Shaping a minibinder for a DUF2849 protein

An isoleucine sits in the middle of a short helix near the end of our target, a DUF2849 domain-containing protein from Alphaproteobacteria. With a leucine one turn before it and an alanine one turn after, it forms a greasy stripe, flanked by arginines and ending in a glycine-proline loop. An 86-residue minibinder lays its second and third helices along this stripe.

The target sequence: MKAITGNRLTDGVVVYLAPDGTWTERLEKARLFEKEEAEAALEAARRRVTEIASVYLIEAEPGGKAAGREALRETIRNAGPTVRPDLGKQAAGPR

The starting binder: SMAMDRVSRRLEGALDRALDEAANSPNASEDLLTEKMEATIKGYLPEVQRINAASPHPRRQWADFEERMFRKIDVIFEEFKARMAQ

Predicted structure:
């Protein structure tokens, strides 16, 4: 299955599209799409967002786990600096 | 930076060892490779994060680190596929 992900422009945090149309920081809360639906859902998401950069599909499984090689990339992405010091991720305030 | 380059080389070497371990296992699979590489990456991340936080340009340095690691991951997966096809 697929999930929709991007980076929030305000702080660089990795986010995922949730079933209610909001963006969550947790992959386990992401909406999952079958392959047949995924490209249309991606196009729709790209048209509606003005605050999420680089919106794209990733392979994900039920239970909130990225699949295969993409799991490694997501691990590294989620470990990067953000401008929000209270997120539990690496903090990198503006300096 | 020199510190980021050194830790990146150590991580790349550890990922090469994870490839060798997965490819030489009687249960070799992409899932096993991913599992070993994920454990390796997670083991290095606290040190990499500490080094990156000390940079005057932590976002740019992290983007360079990501690109380097993504290329290395791709190379490892292609090498794994090649070994399994032999």
């Amino acid at each position: 299955m697929k999930a929709i992900t991007g980076n929030r422009l305000t702080d660089g945090v990795v986010v995922y599209l949730a079933p209610d149309g909001t963006w969550t920081e947790r992959l386990e809360k992401a909406r999952l799409f079958e392959k047949e639906e995924a490209e249309a859902a991606l196009e729709a998401a790209r048209r509606r967002v003005t605050e999420i950069a680089s919106v794209y599909l990733i392979e994900a499984e039920p239970g909130g786990k990225a699949a295969g090689r993409e799991a490694l990339r997501e691990t590294i992405r989620n470990a990067g600096p953000t401008v929000r010091p209270d997120l539990g991720k690496q903090a990198a305030g503006p300096r | 930076s020199m510190a980021m380059d050194r830790v990146s080389r150590r991580l790349e070497g550890a990922l090469d060892r994870a490839l060798d371990e997965a490819a030489n296992s009687p249960n070799a699979s992409e899932d096993l490779l991913t599992e070993k590489m994920e454990a390796t990456i997670k083991g290095y991340l606290p040190e990499v994060q500490r080094i990156n936080a000390a940079s005057p340009h932590p976002r740019r340095q992290w983007a360079d680190f990501e690109e380097r690691m993504f290329r290395k991951i791709d190379v490892i997966f292609e090498e794994f596929k090649a070994r399994m096809a032999q």

The stripe consists of the target's Leu72, Ile76 and Ala79. Each round mutates the parent, meaning the best design so far, and compares the result with it. All structures and outcomes here come from a prediction model, so real binding may differ.

Round 1 makes E38Q in the binder's second helix, where Glu38 rests against the target's Leu72. The variant is level with the parent by the score and is not kept. Gln38 holds on to Leu72 and adds a hydrogen bond to the target's Thr75, which brings no clear benefit here.

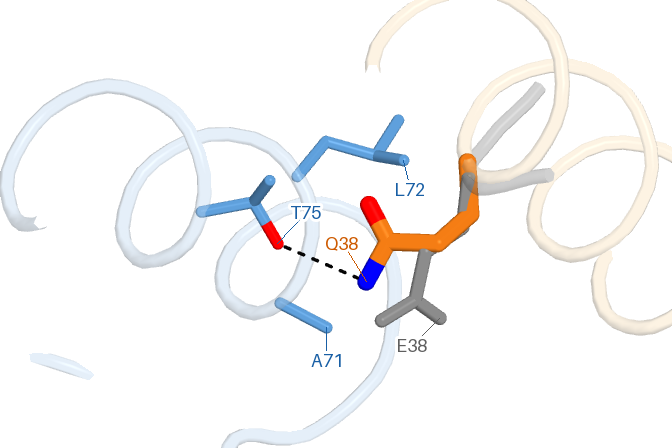
E38Q, with the old side chain in gray, the new one in orange, and the target's Ala71, Leu72 and Thr75 in blue. Here and below, any dashes link polar atoms that lie close in one sampled model; the text follows the consensus of the predictions, so the two can differ.

Round 2 tries Y44F, removing the hydroxyl from a second-helix tyrosine that has no lasting contact with the target. The score is essentially unchanged, and the parent stays. Phe44 does not engage the target either.

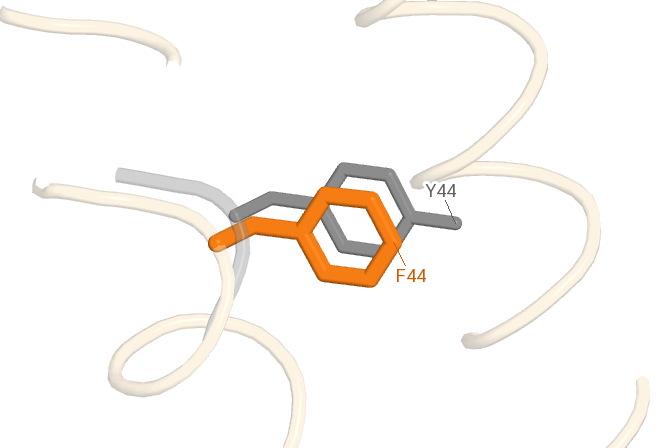
Y44F, with no target residue near enough to be drawn.

In round 3, D74P replaces a third-helix aspartate that forms salt bridges with the target's Arg69 and Arg73. The result is far superior by the score and becomes the parent. Pro74 makes no stable contact with the target, so both bridges are gone. The binder's Ile73 and Phe77 also let go of Arg69, its Glu66 eases off the target's Arg77, and its Lys42 ends up near another positive charge, the target's Lys65. These contacts do not explain the gain. Proline tends to bend or break a helix, so it may reshape the third helix in a way that suits the rest of the interface.

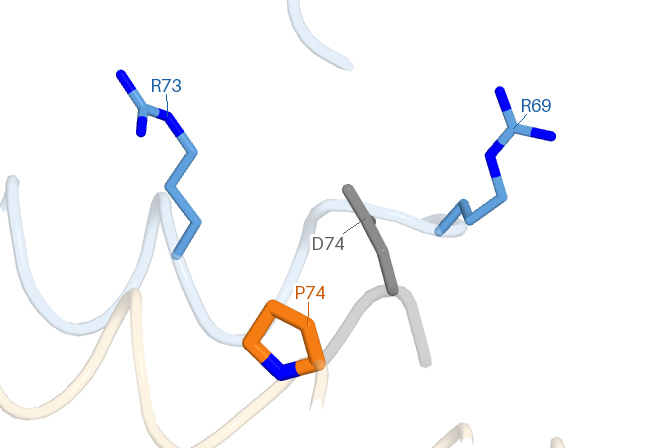
D74P beside the target's Arg69 and Arg73.

Round 4 brings R59L to the third helix. Arg59 lies against the target's Asp11 and hydrogen bonds to its backbone. By the score this is a tie, and the mutation is dropped. Leu59 gives up the hydrogen bond while touching the target's Asp11, Val13 and Pro81, perhaps an even trade of polar for nonpolar contact.

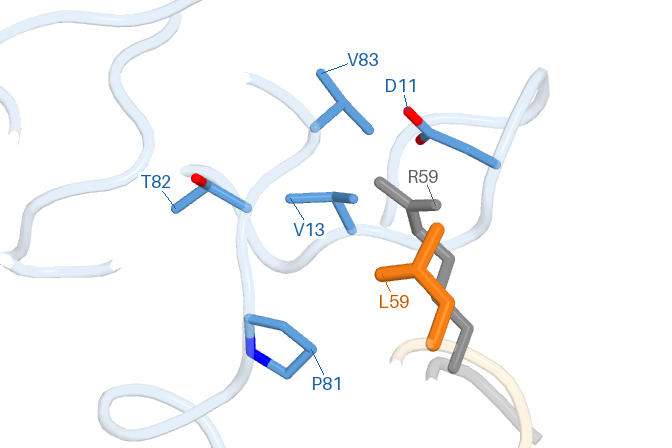
R59L among the target's Asp11, Val13, Pro81, Thr82 and Val83.

Round 5 pairs E66L with F77Y, both in the third helix. Glu66 only grazes the target's Ile76 and Arg77, while Phe77 leans on its Leu72. The pair is far inferior by the score. Leu66 sits more firmly on Ile76 and Arg77, and Tyr77 still meets Leu72, but the binder's Phe70 loses Ile76. The leucine may disturb its neighbor, or the new hydroxyl may be poorly accommodated; the two effects cannot be separated.

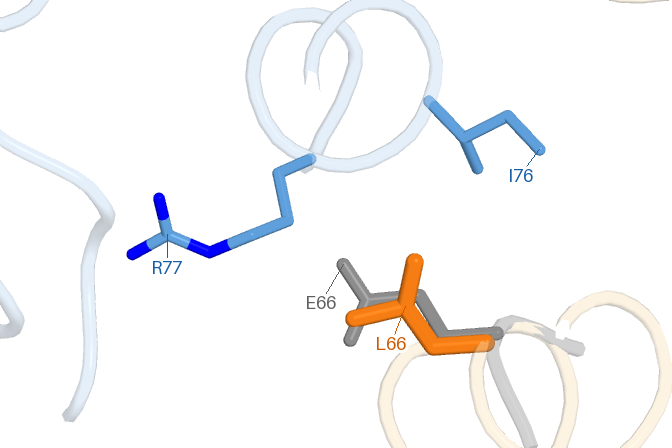
E66L next to the target's Ile76 and Arg77.

Round 6 combines R59A and F65D. Arg59 bonds to the backbone of the target's Asp11, and Phe65, further along the third helix, presses on the target's Ile76. By the score, this design is greatly inferior to the parent. Ala59 still touches Asp11, Asp65 finds no steady partner, and the binder docks differently. A charge replacing a ring on the greasy stripe is a plausible cause, though the alanine may contribute.

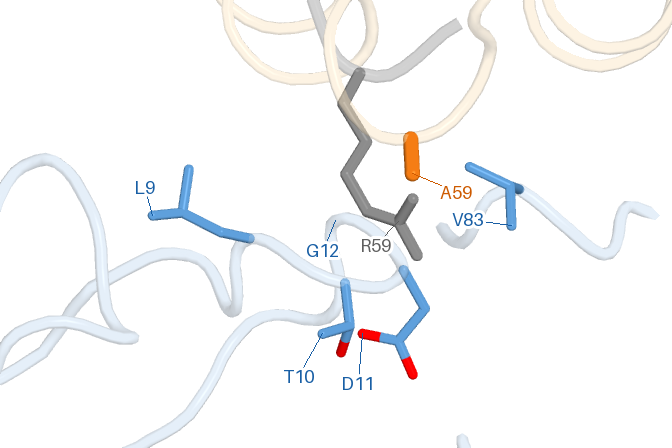
R59A, with the old binder laid onto the new pose, near the target's Leu9, Thr10, Asp11, Gly12 and Val83.

Round 7 makes L45W, enlarging a second-helix leucine that covers the target's Ala79. It proves far inferior by the score. Trp45 reaches the target's Ile76 as well as Ala79, but the binder's Ile41 comes away from the target's Leu72. The big ring probably takes more room than this spot offers, gaining one contact at the expense of the fit nearby.

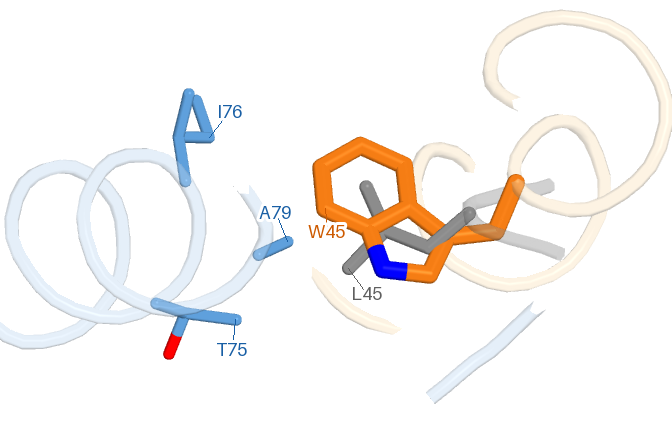
L45W facing the target's Thr75, Ile76 and Ala79.

In round 8, A53R puts a long, charged side chain late in the second helix, where Ala53 has no regular contact with the target. The variant is neither superior nor inferior by the score, so the parent stands. Arg53 merely brushes the target's Pro85 and seems too peripheral to matter.

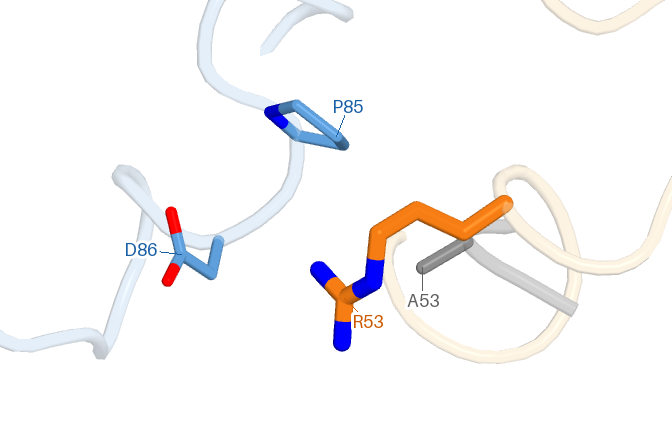
A53R near the target's Pro85 and Asp86.

Round 9 introduces M37Q and W62Y. Met37, in the second helix, touches the target's Leu72, while Trp62, in the third, spans its Ile76, Ala79, Gly80 and Pro81. The score places the variant far below the parent. Gln37 stays on Leu72. Tyr62 keeps Gly80 and Pro81 and hydrogen bonds to the backbone of Ile76, but it no longer packs against Ile76 or Ala79, and the binder shifts. Both mutations make the cover over the stripe more polar, and either could be responsible.

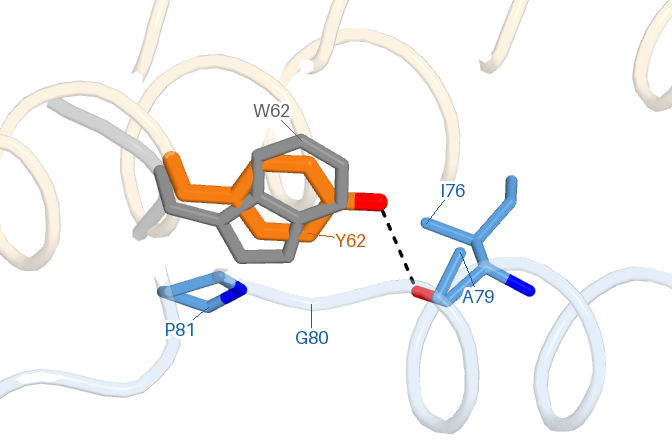
W62Y with the target's Ile76, Ala79, Gly80 and Pro81.

Round 10 joins P58F to W62M. Pro58, early in the third helix, skims the target's Pro81, and Trp62 covers the end of the target's helix and the loop beyond. This combination is inferior by a wide margin of score. Phe58 settles against Pro81, while Met62 retains only Gly80 and Pro81. The added ring apparently cannot make up for the lost hold on Ile76 and Ala79.

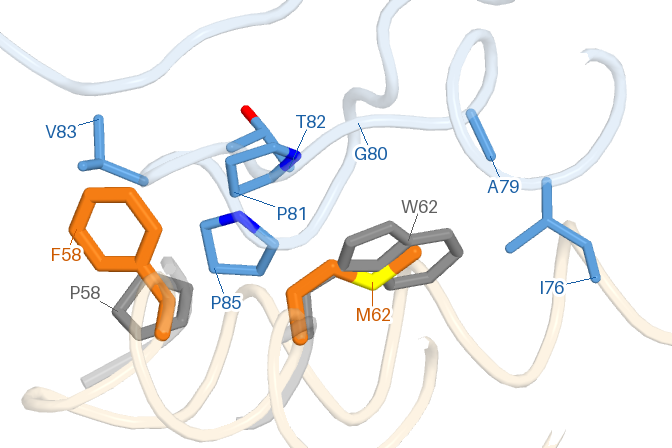
W62M and P58F with target residues including Ile76, Ala79, Gly80 and Pro81.

Round 11 takes W62M alone, replacing the ring that lies across the target's Ile76, Ala79, Gly80 and Pro81. It too is far inferior by the score. Met62 keeps all of these but Ile76, the binder shifts, and its Glu38 and Ile41 both lose the target's Leu72. This mutation is therefore enough for a large drop. The broad, rigid indole likely seats the whole binder in a way that a flexible chain cannot.

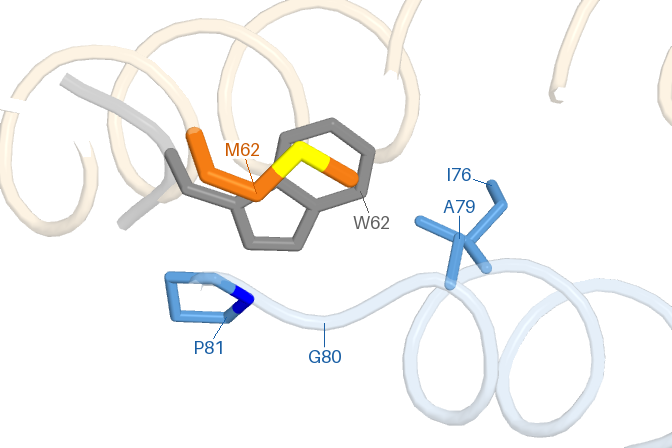
W62M against the target's Ile76, Ala79, Gly80 and Pro81.

Round 12 tests I73L, where the binder's third-helix Ile73 meets the target's Leu72. The two designs are comparable by the score, and isoleucine stays. Leucine makes the same contact, suggesting that this position tolerates different branching in a nonpolar side chain of the same size.

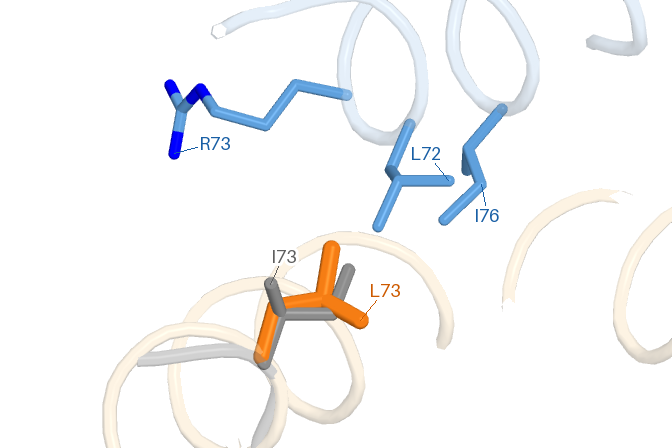
I73L beside the target's Leu72, Arg73 and Ile76.

Round 13 applies E38Q and Y44F together. In the parent, which carries D74P, Glu38 touches the target's Leu72 and forms a salt bridge with its Lys65, while Tyr44 remains off the interface. The double mutant is superior by the score and takes over as parent. Gln38 keeps Leu72 and exchanges the bridge for hydrogen bonds to the target's Thr75 and the backbone of its Ala66. The binder's Lys42 is no longer close to Lys65, and Phe44 still has no target partner.

An amide can both donate and accept hydrogen bonds, which may suit this polar rim. Yet each mutation was neutral alone in the starting design, so the gain could depend on their pairing, on Pro74, or on both.

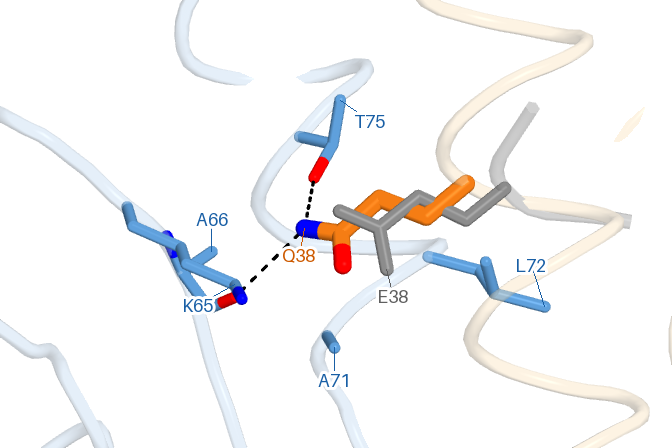
E38Q among the target's Lys65, Ala66, Ala71, Leu72 and Thr75.

Round 14 makes K42E and R59Y. Lys42, in the second helix, lies along the target's Thr75, and Arg59 now only grazes its Asp11 and Pro81. By the score, the outcome is inferior. Tyr59 nestles among the target's Val13, Pro81, Thr82 and Val83, hydrogen bonding to the backbone of the last two, while Glu42 nearly loses Thr75. New contacts at the edge may be worth less than that one beside the stripe, although neither mutation is tested alone.

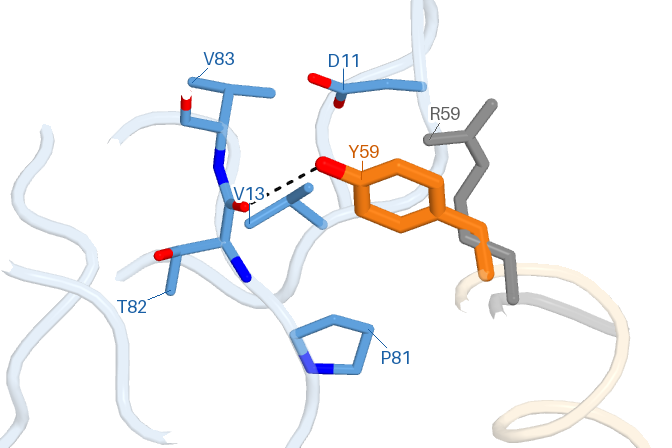
R59Y with the target's Asp11, Val13, Pro81, Thr82 and Val83.

Round 15 combines Q38F and W62H. Gln38 touches the target's Leu72 and bonds to its Ala66 and Thr75, while Trp62 stretches from its Ile76 to Pro81. The variant comes out far inferior by the score. Phe38 contacts the target's Ala71, Leu72 and Thr75 but cannot form the hydrogen bonds. His62 behaves like the earlier tyrosine, keeping the loop and bonding to the backbone of Ile76 while giving up the packing on the helix. Losses at either end of the site could account for the drop.

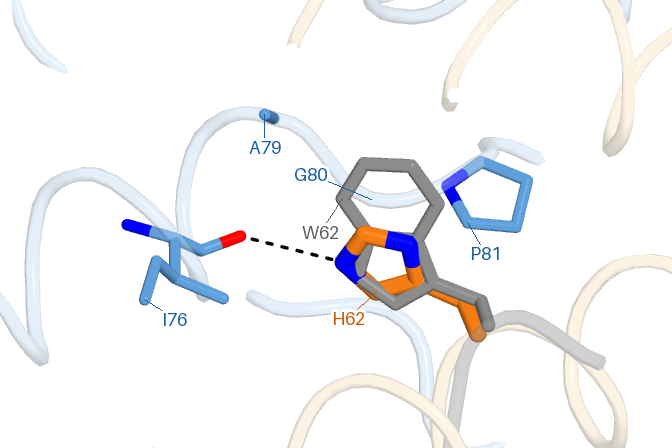
W62H next to the target's Ile76, Ala79, Gly80 and Pro81.

In round 16, F65S swaps a ring that presses on the target's Ile76 for a small polar group. This single mutation is greatly inferior by the score. Ser65 has no lasting contact with the target, and although the binder's Glu66 moves onto Ile76, it appears a poor substitute. As with the aspartate in round 6, the likely problem is lost nonpolar cover at the center of the stripe.

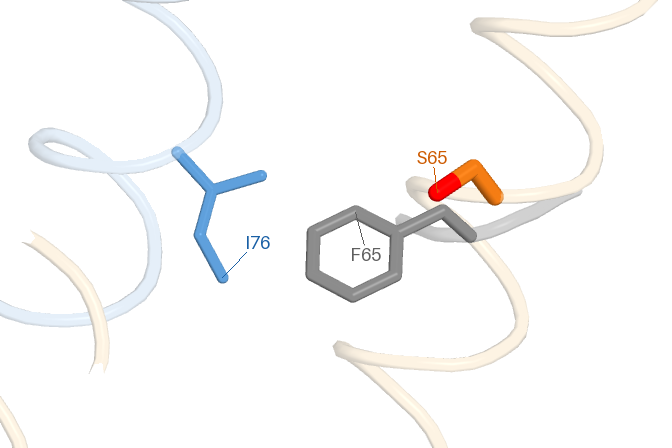
F65S and the target's Ile76.

Round 17 tries L45I with E66W. Leu45 covers the target's Ala79, and Glu66 lightly touches its Ile76 and Arg77. By the score, the parent is far superior. Ile45 keeps Ala79 and Trp66 lands on Ile76, but the binder's Phe65 and Met69 both lose Ile76, and its Phe77 loses the target's Leu72. The new tryptophan may crowd out existing contacts, as leucine may have in round 5, though the altered branching at position 45 could also matter.

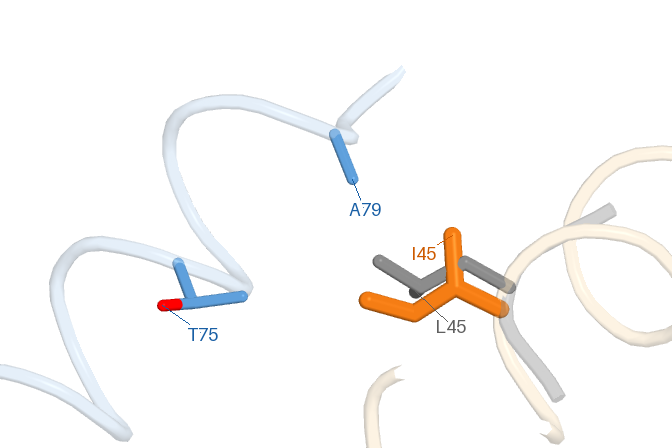
L45I facing the target's Thr75 and Ala79.

Round 18 changes two third-helix neighbors with M69R and F70W. Both old residues rest on the target's Ile76, and Phe70 also lies against its Arg73. The design is far inferior by the score. Arg69 of the binder still reaches Ile76, whereas Trp70 keeps only Arg73. A positive charge probably fits badly on a greasy patch bordered by arginines, and the larger ring's departure from Ile76 may add to the cost.

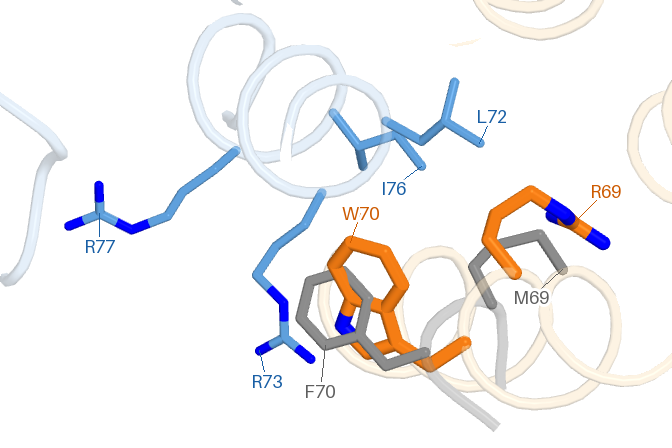
F70W and M69R with the target's Leu72, Arg73, Ile76 and Arg77.

Round 19 makes W62N and F70G. Both old rings touch the target's Ile76, with Trp62 extending to its Pro81 and Phe70 to its Arg73. The pair is inferior by the score. Asn62 touches only Pro81 and Gly70 has no steady contact, so lost packing is the likely reason. The contacts do not explain why this drop is milder than those of the other Trp62 variants.

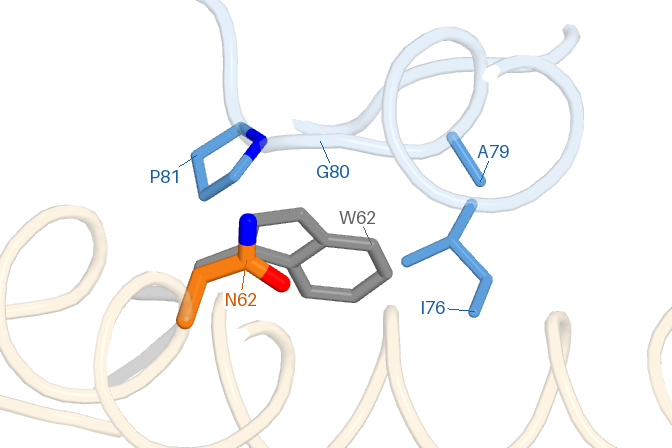
W62N near the target's Ile76, Ala79, Gly80 and Pro81.

The best design overall is the one from round 13, carrying E38Q, Y44F and D74P. It is far superior to the start by the score, and its interface is predicted with confidence.

Its sequence: SMAMDRVSRRLEGALDRALDEAANSPNASEDLLTEKMQATIKGFLPEVQRINAASPHPRRQWADFEERMFRKIPVIFEEFKARMAQ

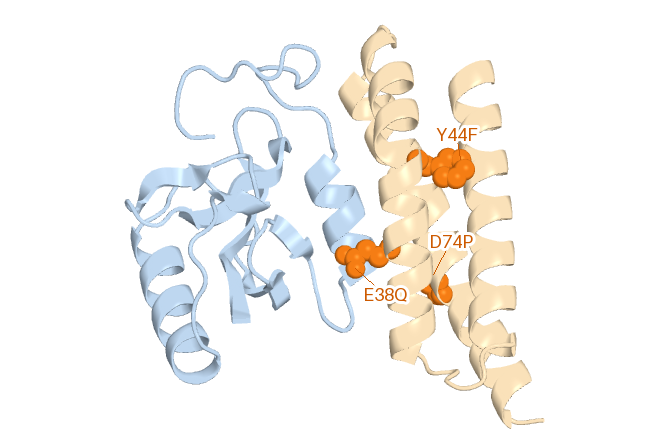
The final complex, with the target in pale blue, the binder in pale orange, and the side chains changed by E38Q, Y44F and D74P as orange spheres.

For this target, the predictions favor a closely fitted nonpolar cover over the stripe. The binder's Thr34, Met37, Ile41, Ile73 and Phe77 surround the target's Leu72, with leucine also acceptable at binder position 73. Its Ile41, Trp62, Phe65, Met69 and Phe70 enclose the target's Ile76. The clearest preferences are for tryptophan at 62, bridging helix and loop, a nonpolar ring at 65, and a moderately sized leucine at 45 over the target's Ala79.

Around the rim, the favored binder has Gln38 bonding to the target's Ala66 and Thr75, Lys42 along that threonine, and Gln49 bonding to the backbone of the target's Ala79. Gln38 earns its place together with Phe44, which lies off the interface. Proline is preferred at 74, even at the price of salt bridges. The predictions disfavor shrinking the rings at 62 and 65 or adding bulk at 45 and, less certainly because the mutations came in pairs, large nonpolar groups at 66 or a charge at 69. Extra contacts from outlying positions such as 53 and 59 bring no predicted gain.